# Fitting a minibinder to a DNA repair methyltransferase

An arginine projects from a helix at this site, offering both a positive charge and a long stem for other side chains to lean on. It belongs to our target, the methylated-DNA--protein-cysteine methyltransferase of Endozoicomonas montiporae.

Target sequence: MTLFHKYLNTPVGRFKLVADQEHLLAGYWVQSADDRSSFDLSQLSDEHPILNRAGIEMQEYMQGKRRSFDVPVKPEGTLFQKQVWQKLLEIPYGATVSYSELASSINNPKASRAVGAAVGKNPLLVFIPCHRVIGSSGALTGYAGGLEAKKWLLTLENP

Starting binder, 65 residues: MKTSKDSKAYQFYLEHREELLEMYREDRGGFEFTFAGFRDENAKLFTNEEWDDILEWFYEYLKTQ

This is the structural model for those sequences.
Amino acid sequence: MTLFHKYLNTPVGRFKLVADQEHLLAGYWVQSADDRSSFDLSQLSDEHPILNRAGIEMQEYMQGKRRSFDVPVKPEGTLFQKQVWQKLLEIPYGATVSYSELASSINNPKASRAVGAAVGKNPLLVFIPCHRVIGSSGALTGYAGGLEAKKWLLTLENP
Amino acid sequence: MKTSKDSKAYQFYLEHREELLEMYREDRGGFEFTFAGFRDENAKLFTNEEWDDILEWFYEYLKTQ
Repeated sequence: MTLFHKYLNTPVGRFKLVADQEHLLAGYWVQSADDRSSFDLSQLSDEHPILNRAGIEMQEYMQGKRRSFDVPVKPEGTLFQKQVWQKLLEIPYGATVSYSELASSINNPKASRAVGAAVGKNPLLVFIPCHRVIGSSGALTGYAGGLEAKKWLLTLENP
Repeated sequence: MKTSKDSKAYQFYLEHREELLEMYREDRGGFEFTFAGFRDENAKLFTNEEWDDILEWFYEYLKTQ
């Protein structure tokens, strides 16, 4: 399978997009992730339709002009991780949920620790909105892109 | 740290310290996410400051391991 990548500049750092022929597979801030990830064999492309679409949508989102994404995504992971990520996709722009609420939404209310771990493994930052999960007391407790990025995204969505 | 080691938060930390260590050793890179879920299960027990202190006490403990 041939993978392609593209870089974007964002207000909170350089962001890498990775796609196959038909789907976005990964999105993350370079300074907060190891570039030696499973996507290291990808090829740089300025002409990839999925990467170009994702880049446009990300820029519109960062400018406050877009609230949801249309680019097709295909996150890889365990069945449990995919269930959690699907529930993340259901959190509306400008809204947040707690880890406990997320665990309840997958009919496993005692799985908040495992839900936390799955949230942290989200391969598609921003496109799968894990920044919208916060502690039930309002604490910003973790984000794979770093807490400054999380704060920035939450402020963008609810000024 | 602003919370007393005579507090209920410190006693709770001591009671769960080995469990926190197990979470950390299972996935060091993901520990703070797993801790976030653990904290949320118990959120009503302590203030945000107390929860921050629990995590800091755990990190100080790790330095001795």

Every structure here is computed, and every verdict rests on a predicted interface, not on measured affinity. Each trial makes swaps in the baseline, the best binder so far.

## The binder's second helix and its neighbours

Q: What does E19->K/F38->Y/D40->T do to the starting binder?

A: Predicted binding is greatly reduced, with no reliable placement of the binder. Originally, E19 forms a salt bridge with the target's arginine, R113, and F38 leans on it. D40 hydrogen-bonds to the target's Y99, S100 and S136. Lysine probably repels R113, and threonine lacks aspartate's charge.

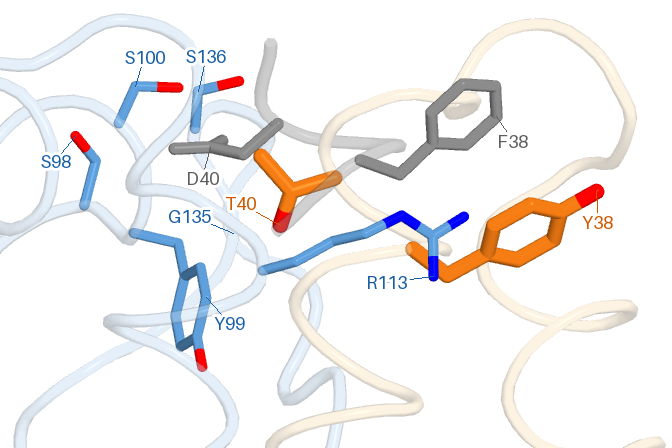
D40->T and F38->Y near target Y99, S100, R113 and S136, with old side chains gray, new ones orange and target residues blue. Here and below, any dashes link polar atoms that lie close in one sampled model; some don't hold up in repeat predictions, and the text doesn't count them.

Q: How does D40->P/T64->S fare?

A: Predicted binding is sharply reduced, and the pose is uncertain. T64, in the third helix, has no lasting target contact, so suspicion falls on proline, which cannot supply D40's side-chain hydrogen bonds and may distort the helix.

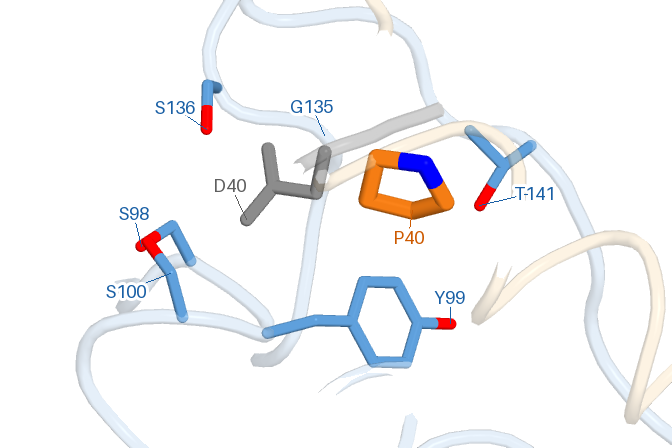
D40->P near target Y99, S100 and S136.

Q: What about T34->W/D40->Q?

A: Again predicted binding is greatly reduced, without a dependable pose. Tryptophan may crowd target R113, where T34 rests, while neutral glutamine may be a poor substitute for D40.

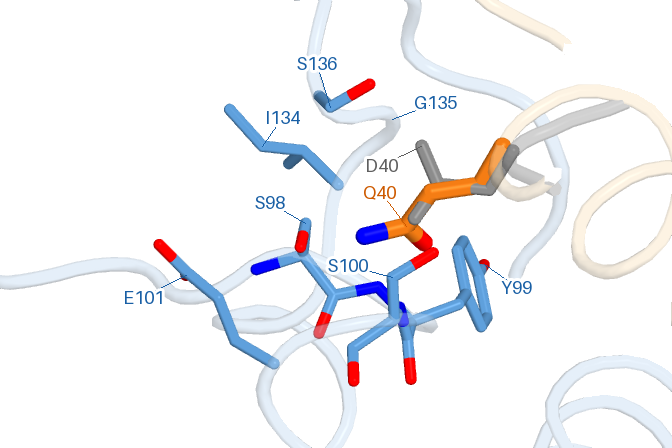
D40->Q, laid onto the baseline pose, near target Y99, S100 and S136.

Q: What follows from F33->H/G37->S/R39->K?

A: Predicted binding is much reduced, and no clear complex emerges. In the baseline, F33 covers target G120, G142, Y143 and A144, G37 lies near Y99, and R39 meets T141. Histidine may be too polar for F33's patch, and serine may want room that glycine doesn't need.

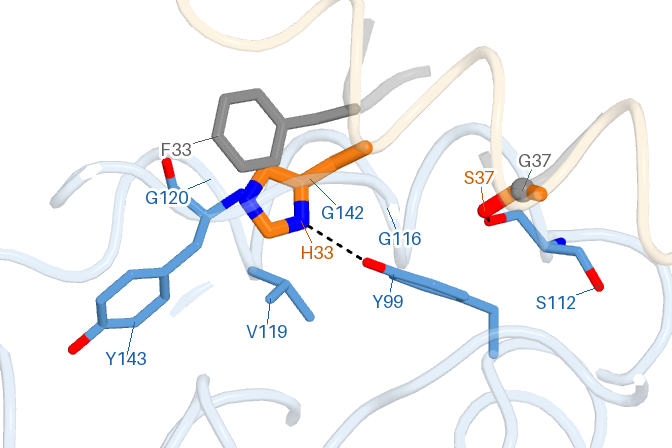
F33->H and G37->S near target Y99, G116, G120 and Y143.

Q: How does E19->Q/A36->G/D40->E compare?

A: Predicted binding is essentially unchanged, so the baseline stays. Q19 gives up the salt bridge to target R113, and G36 loses most of alanine's contact with Y99. E40 keeps hydrogen bonds to target S100 and S136 and adds one to S98, suggesting that a longer acid can serve here.

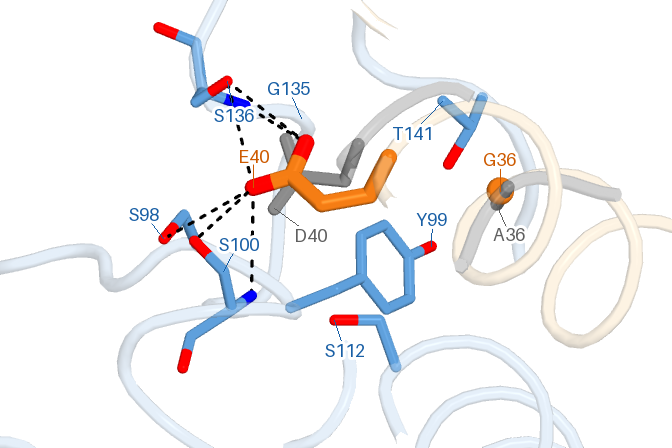
D40->E and A36->G near target S98, Y99, S100 and S136.

Q: And E19->Y/D40->E?

A: Predicted binding is reduced, with the pose in doubt. Since E40 was tolerated in the last trial, a bulky tyrosine beside target R113 is the likelier culprit, although position 36 also differs between the two.

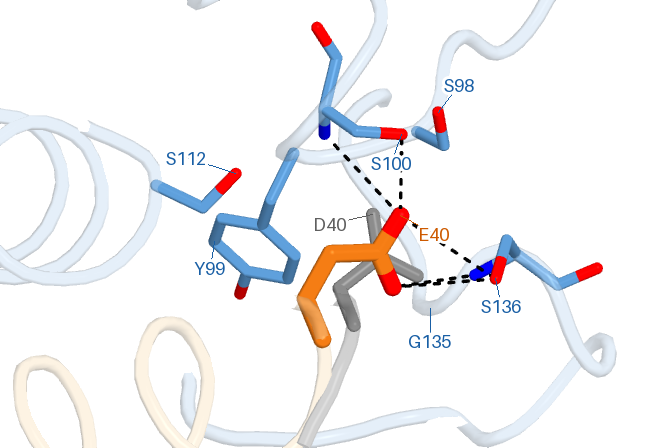
D40->E near target S98, Y99, S100 and S136.

Q: What comes of A36->S/F38->E/R39->V?

A: Predicted binding is heavily reduced, and the binder's position is unresolved. The old residues meet target Y99, R113 and T141, respectively. Glutamate might attract R113, but it cannot offer the flat surface of F38's ring.

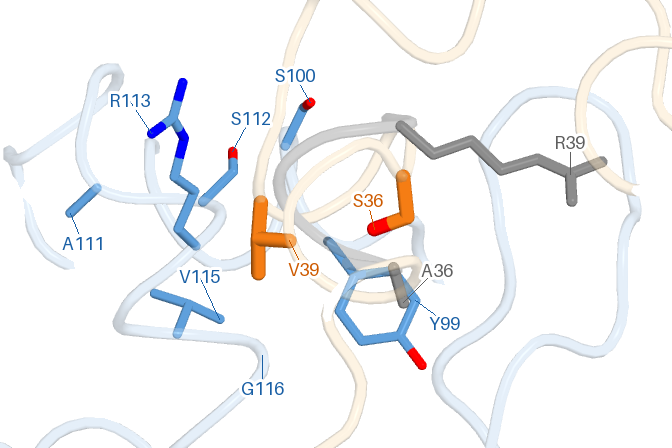
R39->V and A36->S, laid onto the baseline pose, near target Y99, S112 and R113.

Q: How does the site take E32->H/A36->W/G37->S?

A: Predicted binding is far reduced, with no trustworthy pose. E32 only grazes target T141, but A36 and G37 lie close to Y99, where enlarging both plausibly holds the helix off the surface.

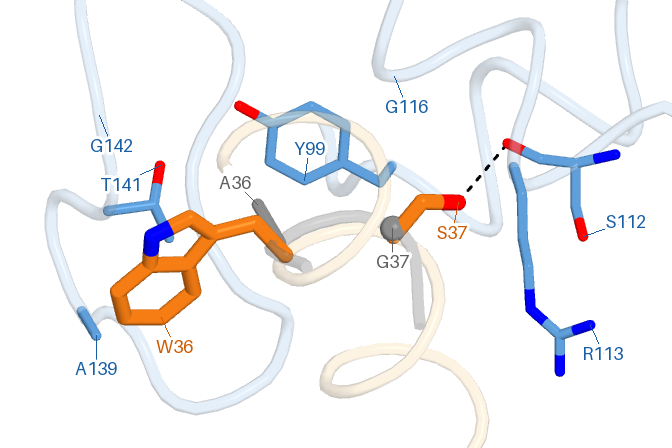
G37->S and A36->W near target Y99, G116 and T141.

Q: What happens with E32->R/T34->I?

A: Predicted binding is improved, and this becomes the baseline. I34 keeps threonine's contact with target R113 and adds A117, while binder F33 now reaches G116. R32 merely brushes target Y143. Isoleucine's larger nonpolar surface may explain the gain, though neither swap is tested alone.

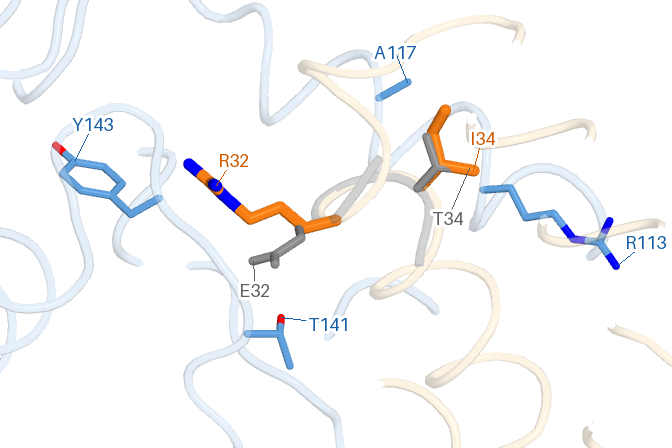
T34->I and E32->R near target R113, A117, T141 and Y143.

Q: Where does A36->E/F38->I lead?

A: Predicted binding is greatly reduced, leaving no credible pose. Glutamate puts bulk and charge where alanine meets target Y99, and isoleucine removes the ring beside R113. Either could be responsible.

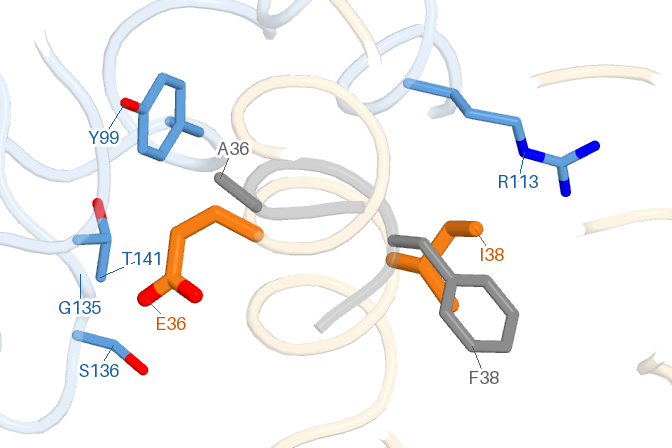
A36->E and F38->I near target Y99, R113 and T141.

Q: What is the effect of R32->E/F33->Y/I34->P?

A: Predicted binding is reduced. E32 only skims target G142, and P34 still meets R113 and A117. Y33 keeps target G120 and picks up V119 and A144, but leaves G116, G142 and Y143. Binder E41 loses its salt bridge to R113. The larger ring or the proline may unsettle the helix.

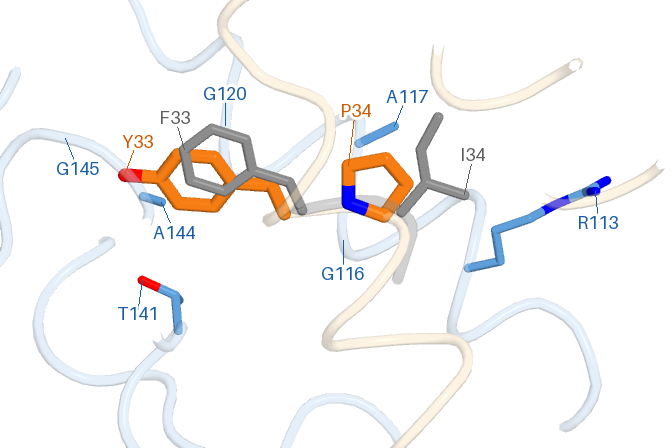
F33->Y and I34->P near target R113, A117, G120 and A144.

Q: What about F33->V/F38->Y?

A: Predicted binding is greatly improved, and both swaps carry forward. V33 keeps target G116, G120, G142 and Y143 and adds V119, while Y38 rests against R113 as phenylalanine did. Binder R32 now hydrogen-bonds to the backbone of target T141, and F35 replaces R39 against that residue. Compact valine probably lets the helix settle closer, despite the loss of E41's salt bridge.

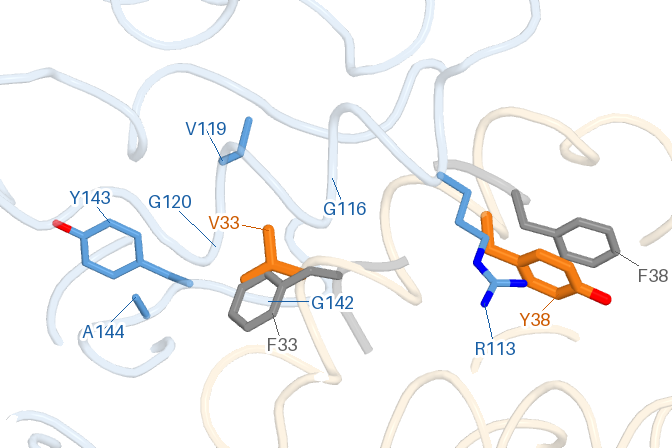
F33->V and F38->Y near target R113, G116, V119, G120 and Y143.

## The binder's loop and the flanking helices

Q: How does R28->K/G29->H/E56->L perform?

A: Predicted binding is improved, giving a new baseline. G29 makes a backbone hydrogen bond to target D34; H29 instead lies against D34 and A144 and hydrogen-bonds to A144's backbone. Neither K28 nor L56 holds a target contact, so histidine is the likeliest contributor, though it is not isolated.

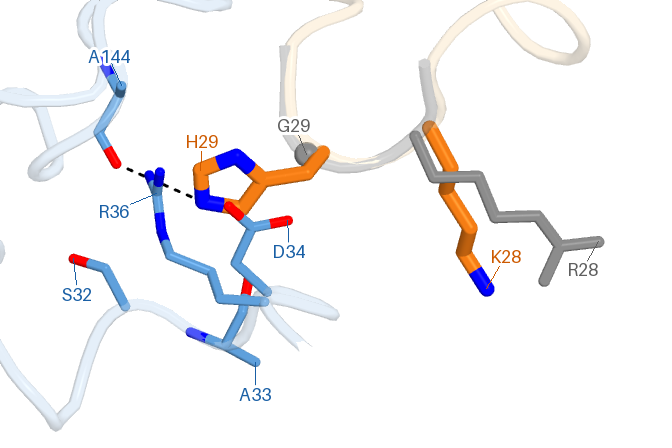
G29->H and R28->K near target S32, D34 and A144.

Q: What does D27->N/A43->E do?

A: Predicted binding is strongly reduced. N27 still touches target K121 but cannot form aspartate's salt bridge. E43 presses against target S136, which alanine hardly reached, and binder N48 loses its hydrogen bond to S137's backbone. Lost charge pairing and crowding may both matter.

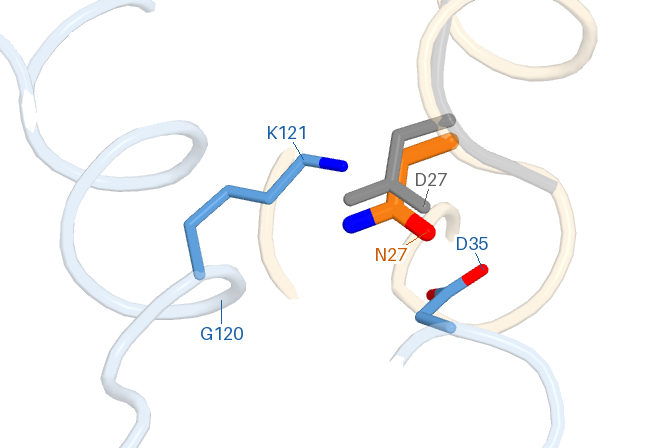
D27->N near target D35, G120 and K121.

Q: What results from H29->G/R32->P/V33->F?

A: Predicted binding is greatly reduced. G29 abandons target D34 and A144, and P32 loses the hydrogen bond to T141. F33 trades target V119 for A144, and binder F35 leaves T141, as if the ring lifts this end of the helix.

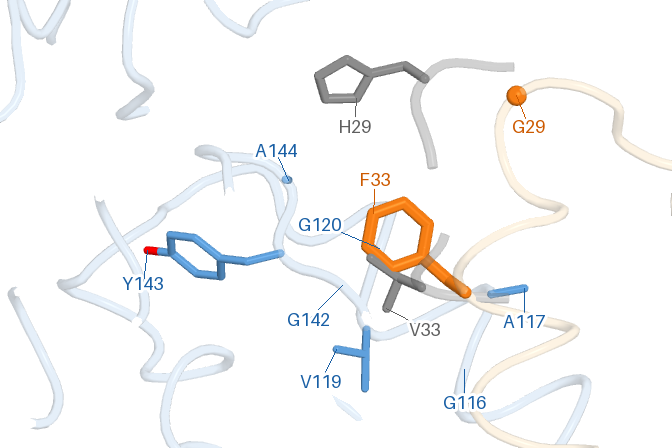
V33->F and H29->G near target V119, G120, Y143 and A144.

Q: And M23->H/D27->G?

A: Predicted binding is sharply reduced, and the pose cannot be trusted. Histidine replaces a flexible nonpolar chain against target R113, and glycine removes the acid paired with K121. As with D27->N, that missing charge is a plausible cause.

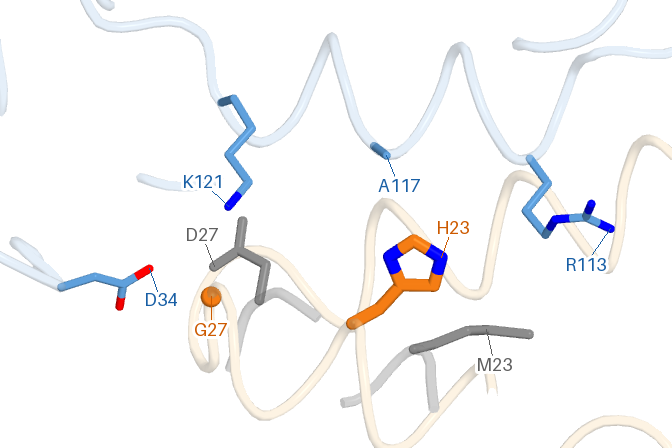
D27->G and M23->H near target R113, A117 and K121.

## Along the second helix again

Q: How does G37->A/D40->N/N48->Q turn out?

A: Predicted binding is much reduced, with no settled pose. Alanine adds bulk near target Y99 and G116, asparagine removes the charge beside S100 and S136, and glutamine lengthens the residue that hydrogen-bonds to S137. Each swap is modest, and their effects cannot be separated.

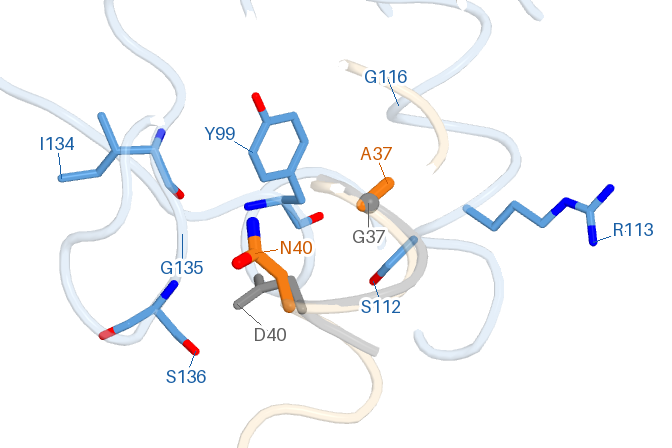
D40->N and G37->A, laid onto the baseline pose, near target Y99, G116 and S136.

Q: What happens with V33->T/E41->M?

A: Predicted binding is greatly reduced. T33 hydrogen-bonds to the backbone of target G116 but loses V119 and Y143. M41 gives up glutamate's close contact with S112 and its hydrogen bond to R113's backbone. Binder H29 also leaves target A144. Threonine matches valine's shape, so its polarity may be at fault, but M41 could be too.

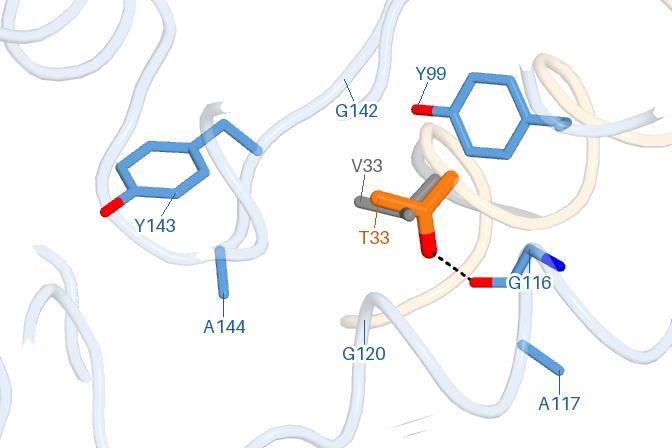
V33->T near target G116, G120, G142 and Y143.

Q: What about V33->F/I34->E/E41->A?

A: Predicted binding is heavily reduced, although E34 gains a salt bridge to target R113. F33 loses target G116, V119 and G142, A41 loses glutamate's hydrogen bond, and binder H29 again leaves A144. The new ion pair apparently cannot repay those losses.

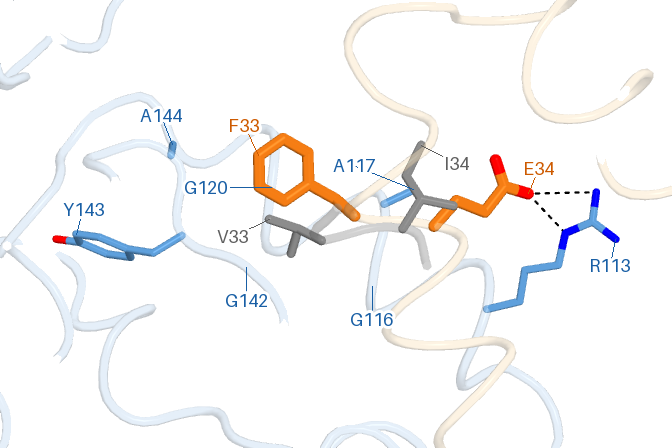
V33->F and I34->E near target R113, A117, G120 and Y143.

## What the target asks of a binder

The best design carries R28->K/G29->H/E32->R/F33->V/T34->I/F38->Y/E56->L. Its modelled interface is confident, and predicted binding is greatly improved over the start.

Final sequence: MKTSKDSKAYQFYLEHREELLEMYREDKHGFRVIFAGYRDENAKLFTNEEWDDILLWFYEYLKTQ

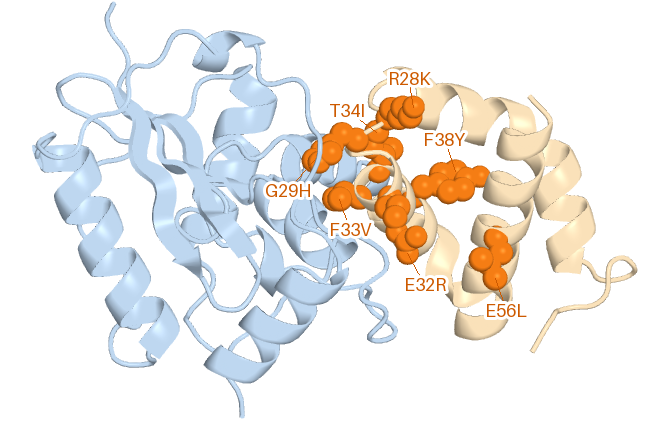
The final complex, with the target pale blue, the binder pale orange and side chains that differ from the start as orange spheres.

Because swaps always come in groups, individual preferences are inferences. The predictions favor an acid at binder position 40, hydrogen-bonded into the target's Y99, S100 and S136 region, and another at 27, paired with K121. They favor compact, nonpolar valine at 33 against the target's glycine-rich patch, isoleucine at 34 against A117, and very small residues at 36 and 37 beside Y99.

Around target R113, the predictions favor an aromatic ring at 38, methionine at 23 and glutamate at 41, while the salt bridge from 19 appears dispensable. At the edges, binder H29, R32 and N48 hydrogen-bond to the backbones of target A144, T141 and S137, respectively.

The predictions argue against neutral residues at 27 or 40, rings or polar groups at 33, added bulk at 36 or 37, and proline in the second helix.